# A nanobody against a cyanobacterial DUF433 protein

Our target is a DUF433 domain-containing protein from Cyanophyceae, the cyanobacteria.

Here is its sequence, which may cover just one domain: MTHQELETQLLALTPTEKAEAIQILTQTLNQGSYRITKTPGVCGSEACIANTRIPIWLLVESRRLGITEAQLLNDYPHISAADLVNAWAYANAHPEEIAAAIDKNEAA

And here is the starting nanobody: QVQLQESGGGLVQAGGSLRLSCTTSGFTDSDKAMSWFRQAPGEEREFVGEIFWGTGLARYADSVKGRFTISRDNAKNTFYLQMNSLKTEDTAVYYCARDDVYTTTPDSEPSGPWGQGTQVTVSS

The predicted pose of the binder on its target:
């Protein structure tokens, strides 16, 4: 779909349909946060993939160190490619939080 | 069945160093983290640090950060806790434990199993 085709479709929506589209798109963009949790006492209460002790900072730093997504899914077989997408979206939305977590945990 | 065995404890003067070892058997690829804990007499069990298997990245309790380092020997299924600049308050029995990353278990309560522990005594 081209930019012009997308724009034409969005501008043709009624005000109610535009509000609904905004909610859908906001939920999709925030899906990383939806599946990311901070649980007290778990990994120092840092952001983790929901229902795990896998911190987002660990995944971000692993990728920076050259570990591929295929290798991450192989290392963590009970998480999905969607979980990694959510982790990256979370990190992009909270860059200072993740950088601080990396600094805190790698300071030795 | 996962079994863990700690070793390397002993008596050391404050400011000194020790390296503890944790040898594992039955550890699988799904066991992606390993933790060190300690407990002094009359005190609750205290989290020391955790290493994530695939990356070698680790996290540490504030009380030991900058002094302790966790590492892994991939060839031997052995984890190490390098303890430097030891203080008398580091005196405790040290345990290693498997940590199941697919749970929300608090840092203070690893899912186990646990090793038998190795005594570290730091004299002034």
């Amino acid at each position: 779909m081209t930019h012009q085709e997308l724009e034409t479709q969005l501008l043709a929506l009624t005000p109610t349909e535009k509000a609904e589209a905004i909610q859908i798109l906001t939920q999709t963009l925030n899906q990383g946060s939806y599946r990311i949790t901070k649980t007290p006492g778990v990994c120092g209460s840092e952001a983790c993939i929901a229902n795990t002790r896998i911190p987002i900072w660990l995944l971000v730093e692993s990728r920076r160190l050259g570990i591929t997504e295929a290798q991450l899914l192989n290392d963590y077989p009970h998480i999905s490619a969607a979980d990694l997408v959510n982790a990256w979206a979370y990190a992009n939305a909270h860059p200072e939080e993740i950088a601080a977590a990396i600094d805190k945990n790698e300071a030795a | 069945q996962v079994q863990l065995q700690e070793s390397g404890g002993g008596l050391v003067q404050a400011g000194g160093s020790l390296r503890l070892s944790c040898t594992t058997s039955g550890f699988t690829d799904s066991d992606k983290a390993m933790s060190w804990f300690r407990q002094a007499p009359g005190e609750e069990r205290e989290f020391v640090g955790e290493i994530f298997w695939g990356t070698g990245l680790a996290r540490y309790a504030d009380s030991v950060k900058g002094r302790f380092t966790i590492s892994r020997d991939n060839a031997k299924n052995t984890f190490y806790l390098q303890m430097n600049s030891l203080k008398t308050e580091d005196t405790a029995v040290y345990y290693c434990a498997r940590d199941d990353v697919y749970t929300t278990t608090p840092d203070s309560e690893p899912s186990g199993p646990w090793g038998q522990g190795t005594q570290v005594t730091v004299s002034s």

The site on the target includes loops at Gly41 to Gly44, Asn51 to Pro55 and Tyr76 to Ile79, plus a helix carrying Trp57 and Leu58. Numbering runs sequentially along each chain, with no antibody scheme. Every structure and outcome we discuss is computed, and none is measured.

## The Arg53 loop and its neighbours

We begin with D107Q in the binder's CDR3, which is predicted to impair binding severely. The original aspartate forms a salt bridge with target Arg53 and hydrogen bonds to the target backbone at Gly41, Cys43 and Gly44. Glutamine is longer and uncharged, so it may suit these partners poorly, but this candidate cannot be placed reliably on the target.

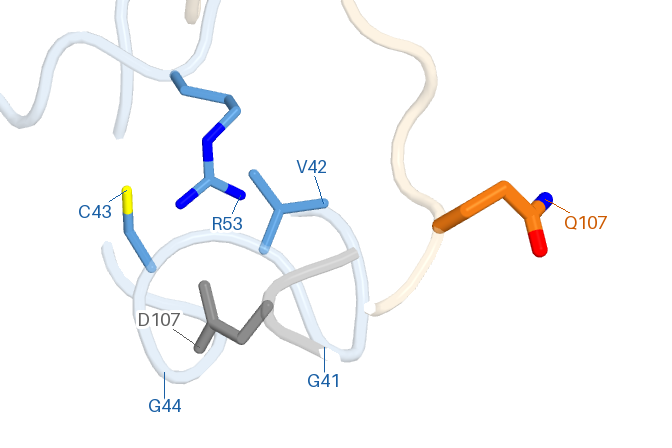
D107Q is overlaid on the earlier pose, with the old side chain gray, the new one orange, and target Gly41 to Gly44 and Arg53 blue. Only one of the repeated predictions is pictured each time, with dashes for its possible hydrogen bonds; the text counts only contacts that most of the models share.

With F52W in CDR2, predicted binding is stronger. Phenylalanine rests against target Pro55 and Leu58, and tryptophan keeps both while reaching Trp57. The larger ring probably covers this hydrophobic patch more fully, although binder Tyr102 loses contact with target Ile54. We carry F52W forward.

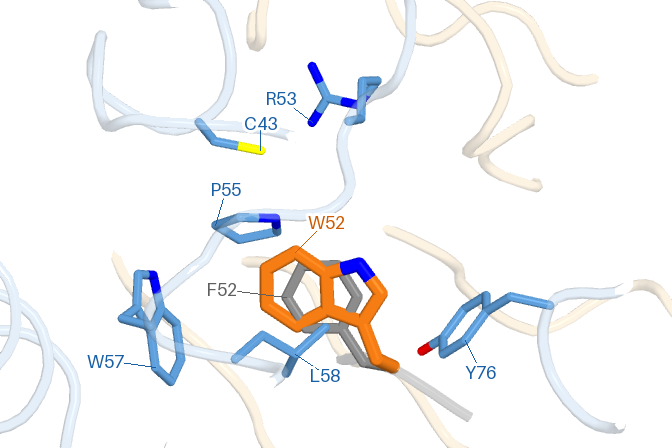
F52W is shown beside target Pro55, Trp57 and Leu58.

Adding G54N/T104P is predicted to improve binding. Binder Gly54 only grazes the target, whereas asparagine hydrogen bonds to target Asp75 and Tyr76. Proline keeps threonine's contact with target Asn51, adds Thr52 and may stiffen CDR3, though binder Thr103 loses its backbone hydrogen bond with target Arg53. We cannot divide the credit, and both mutations join F52W in the best design so far.

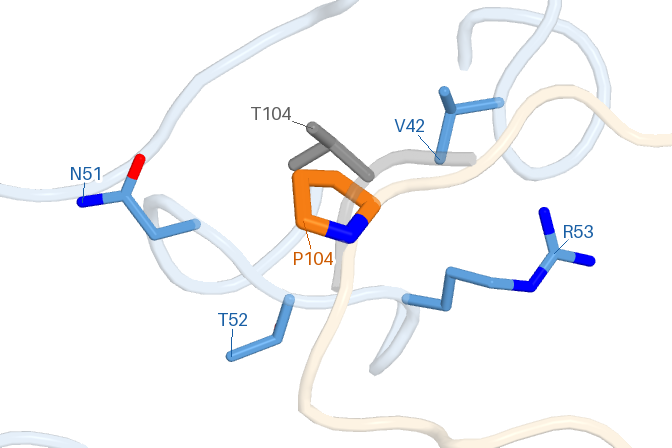
T104P appears with target Val42, Asn51, Thr52 and Arg53.

For T103R/E109Q, the predicted effect is strongly negative. Binder position 103 only brushes the target before and after, and position 109 makes no lasting contact either way. The losses appear elsewhere: binder Trp52 leaves target Trp57, and hydrogen bonds to target Tyr76 and His78 disappear.

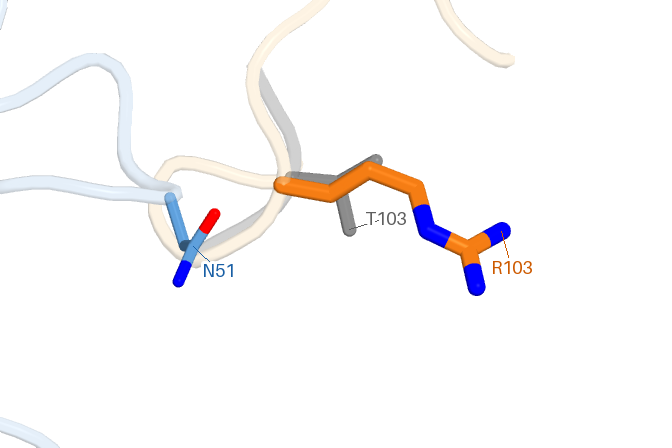
T103R is drawn near target Asn51.

T103R alone also makes predicted binding far weaker, so it needs no help from E109Q to do harm. The residue now lies against target Thr52 and Arg53 and gains a backbone hydrogen bond with Asn51, but it brings two positive charges together. Its binder neighbours Tyr102 and Pro104 both lose interactions, suggesting that the extra bulk disturbs the loop. We keep neither candidate.

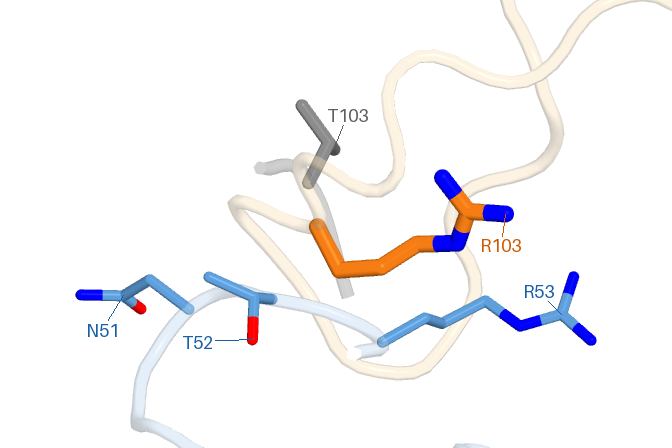
T103R is shown with target Asn51, Thr52 and Arg53.

## The CDR2 face

W52F/P104L is predicted to impair binding greatly. Returning to phenylalanine gives up target Trp57, while leucine trades target Thr52 for Val42 and removes proline's backbone constraint. Either mutation could be responsible, and a salt bridge gained between binder Asp99 and target Arg53 does not compensate.

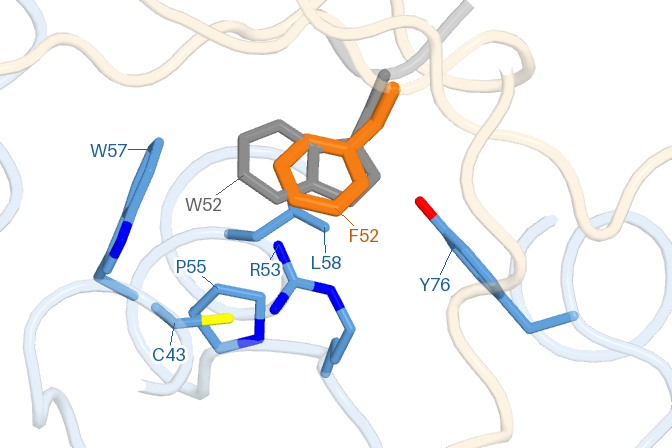
W52F appears beside target Pro55, Trp57 and Leu58.

With W52Y/P104A, predicted binding is weaker than for the best design so far. Tyrosine hydrogen bonds to the backbone of target Arg53, and alanine's backbone bonds to that of target Asn51. However, these positions no longer touch target Trp57 and Thr52, and binder Tyr102 loses its hydrogen bond. The new polar contacts apparently cannot offset those losses.

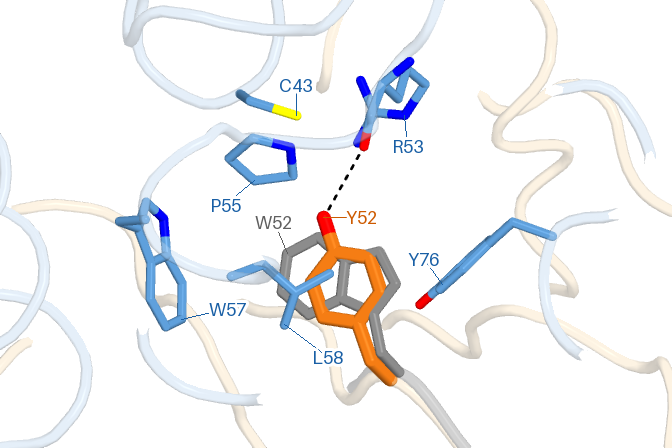
W52Y is drawn with target Arg53, Pro55, Trp57 and Leu58.

T55V leaves predicted binding essentially unchanged. Threonine touches target Ile67, and the similarly sized, nonpolar valine adds Leu58 and Ser62. The extra contact brings no clear benefit, so threonine stays.

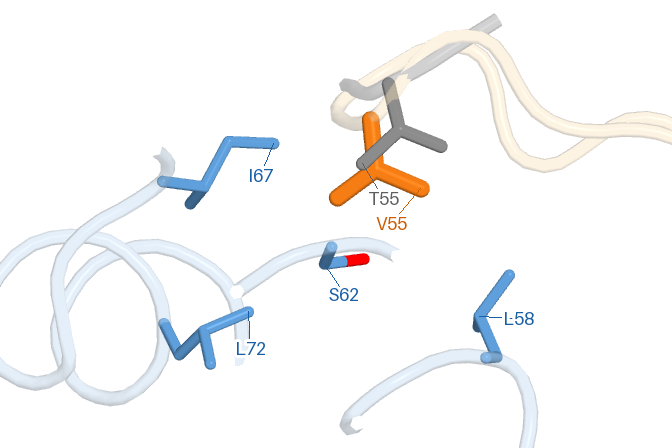
T55V sits among target Leu58, Ser62, Ile67 and Leu72.

R59K has a large negative predicted effect. Lysine keeps arginine's contacts with target Cys43 and Asn105, and even adds a hydrogen bond to the Cys43 backbone. These local contacts do not explain the result. The cost may be indirect, since binder Asn54 and Tyr102 lose their hydrogen bonds to target Tyr76 and His78.

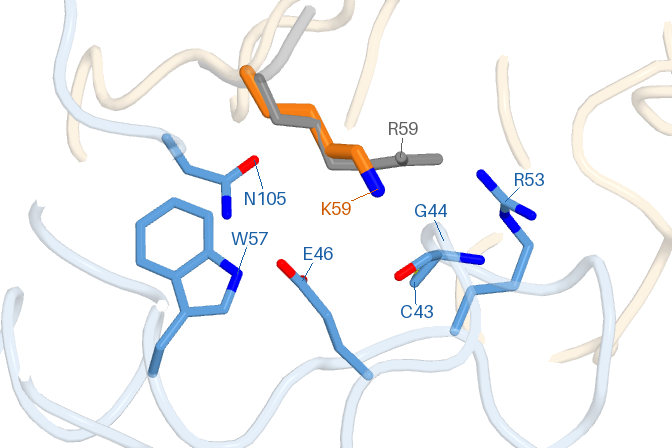
R59K is shown with target Cys43, Arg53, Trp57 and Asn105.

## The Gly41 loop and the Ile67 patch

With D107M, predicted binding is much weaker. Methionine retains the backbone hydrogen bond with target Gly41, but has no carboxylate to engage Cys43, Gly44 and Arg53. Binder Glu50 also loses its salt bridge to target Arg53, and new contacts at the target's C-terminus suggest that the nanobody shifts.

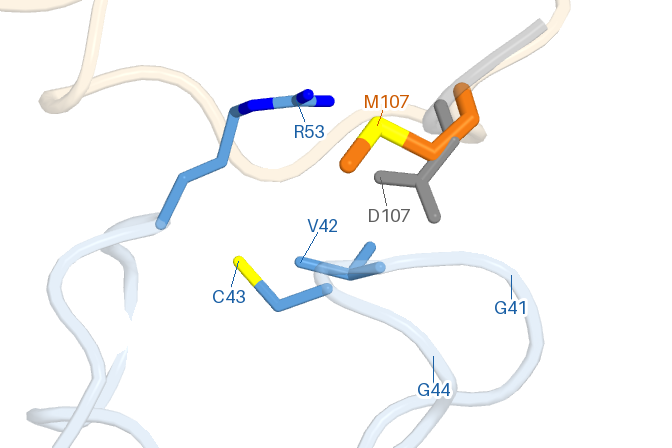
D107M appears beside target Gly41 to Gly44 and Arg53.

For T55L, the predicted effect is about neutral. Leucine reaches beyond target Ile67 to Leu58, Ser62 and Tyr76, while binder Asn54 loses its packing against target Asp75. There seems to be room here but little to gain, and we again keep threonine.

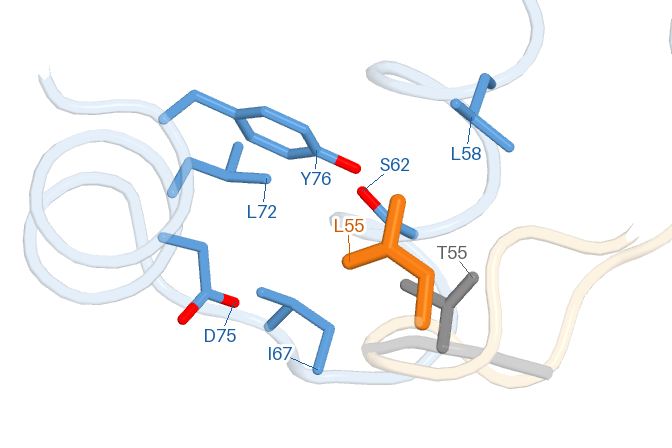
T55L is drawn with target Leu58, Ser62, Ile67, Asp75 and Tyr76.

## CDR3 and the surface around Arg53 and His78

T103I is predicted to impair binding sharply. Threonine makes only glancing contact with target Asn51 and Arg53, and the candidate yields no dependable structure to compare. Since isoleucine and arginine both fare badly, threonine's small size or hydroxyl may help shape CDR3.

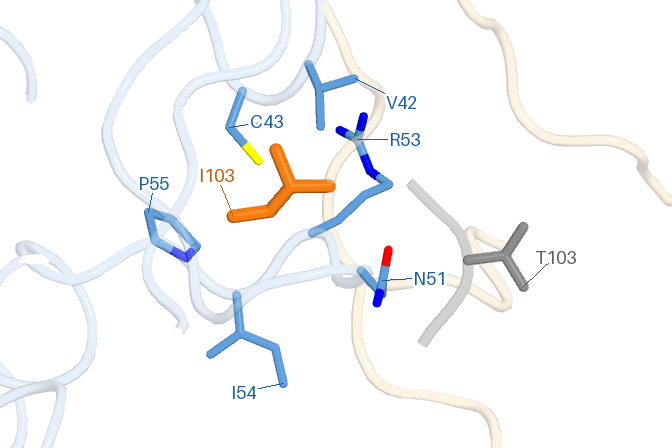
T103I is overlaid on the earlier pose near target Asn51, Arg53 and Ile54.

Y102F weakens predicted binding. The ring still meets target Ile54, Tyr76 and His78, but the hydrogen bond to the His78 backbone is gone. Because only a hydroxyl is removed, that bond is the likely explanation.

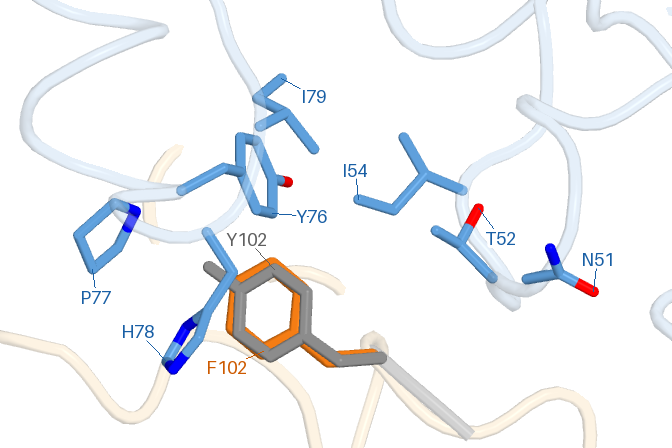
Y102F is shown against target Ile54, Tyr76 and His78.

The predicted effect of R59L/P104L is strongly negative. Binder residue 59 moves from target Cys43 and Asn105 to Pro55, Trp57 and Leu58, while binder Trp52 loses much of that same patch, perhaps through competition. Binder Leu104 hardly reaches proline's former partners, and binder Glu50 loses its salt bridge. We cannot assign the damage to one mutation.

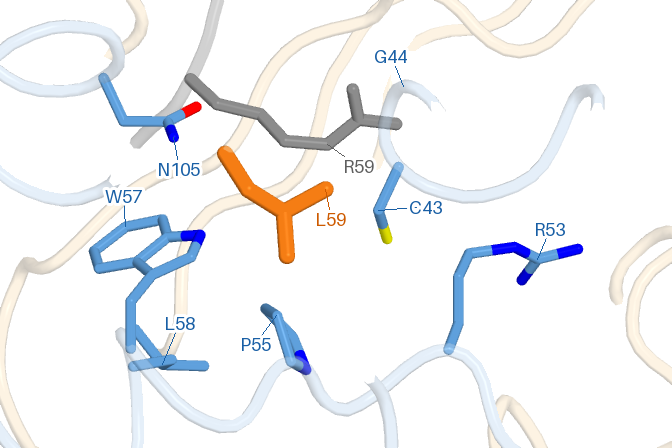
R59L appears with target Cys43, Pro55, Trp57, Leu58 and Asn105.

With T55I/D107T, predicted binding is far weaker. Isoleucine adds contacts with target Leu58 and Ser62. Threonine replaces aspartate's whole network with a backbone hydrogen bond to target Arg53, and binder Glu50 loses its salt bridge too. The earlier single mutations point to position 107 as the likelier cause, though this pair does not isolate it.

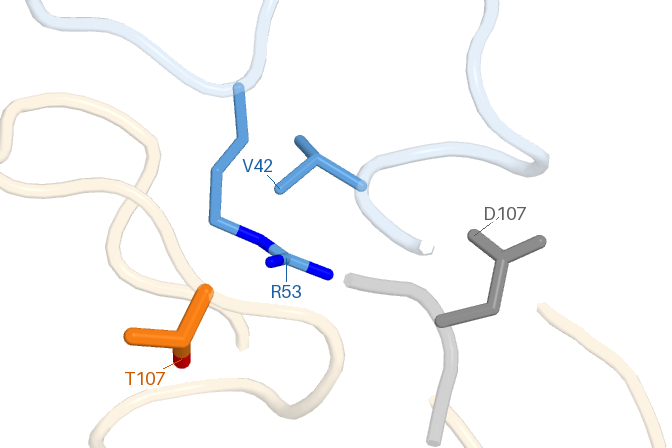
D107T is shown near target Val42 and Arg53, with the old binder overlaid on the new pose.

Y102V has a strongly negative predicted effect. Valine still touches target His78, but gives up both the hydrogen bond to its backbone and the packing against Ile54 and Tyr76. Binder Asn54 also loses interactions with target Asp75 and Tyr76. The drop is larger than with phenylalanine, suggesting that the ring matters as well as the hydroxyl.

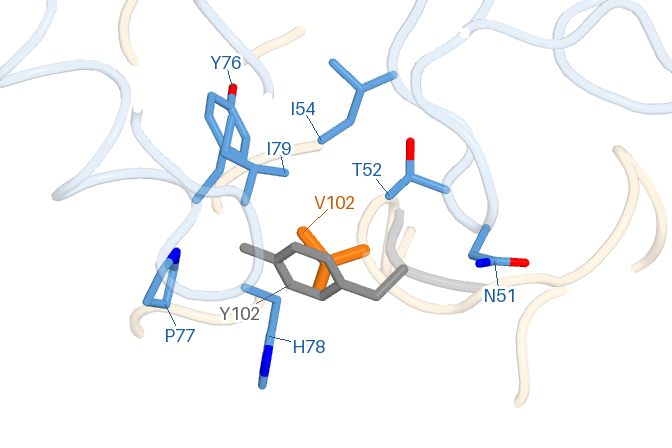
Y102V appears beside target Ile54, Tyr76 and His78.

P104Y is predicted to impair binding heavily. Tyrosine leans on target Arg53 in place of Asn51 and Thr52, and the hydrogen bonds to target Tyr76 and His78 disappear. A compact, constrained proline plausibly positions this loop better than a large aromatic residue does.

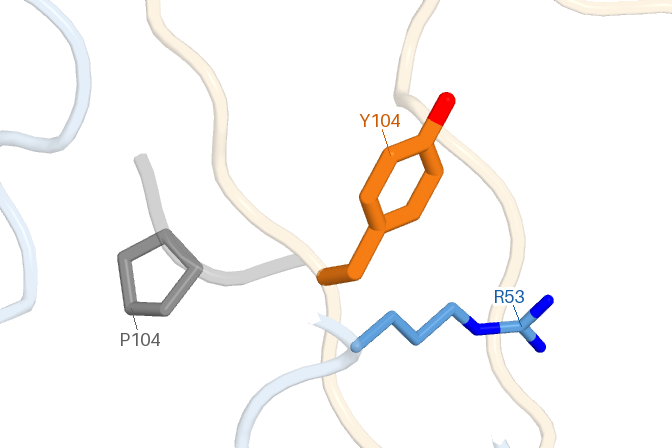
P104Y is drawn with target Arg53, with the old binder overlaid on the new pose.

## The whole interface

The best design overall is F52W/G54N/T104P. Its predicted binding is far stronger than that of the starting nanobody, though confidence in the modelled interface is only moderate.

Here is its sequence: QVQLQESGGGLVQAGGSLRLSCTTSGFTDSDKAMSWFRQAPGEEREFVGEIWWNTGLARYADSVKGRFTISRDNAKNTFYLQMNSLKTEDTAVYYCARDDVYTPTPDSEPSGPWGQGTQVTVSS

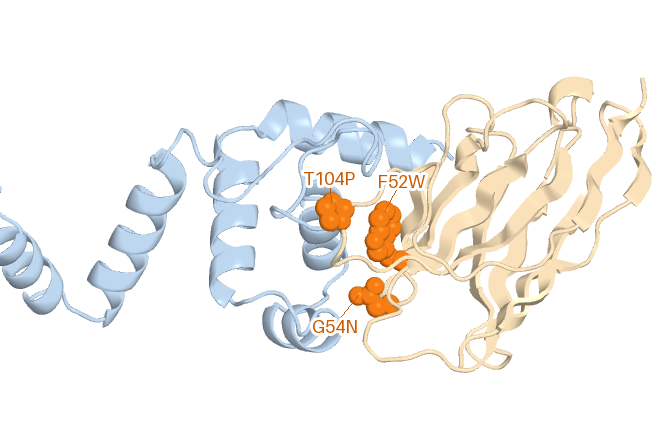
The whole final complex shows the target in pale blue and the binder in pale orange, with the F52W/G54N/T104P side chains as orange spheres.

So what does this target want from a binder? Around target Arg53, the predictions favor acidic partners: binder Glu50, which is never varied, and Asp107, which also engages the backbone of the target's Gly41 loop. Elsewhere in CDR3, they favor both the ring and the hydroxyl of Tyr102, the small Thr103, and Pro104 against target Asn51 and Thr52. In CDR2, they favor the broad ring of Trp52 over target Pro55, Trp57 and Leu58, the polar Asn54 facing target Asp75 and Tyr76, and arginine at position 59. The gain from binder Asn54 and Pro104 is seen only as a pair, while position 55 accepts threonine, valine or leucine about equally.

The predictions argue against replacing binder Asp107 with an uncharged residue, enlarging positions 103 or 104, trimming Tyr102, or exchanging Arg59 even for lysine.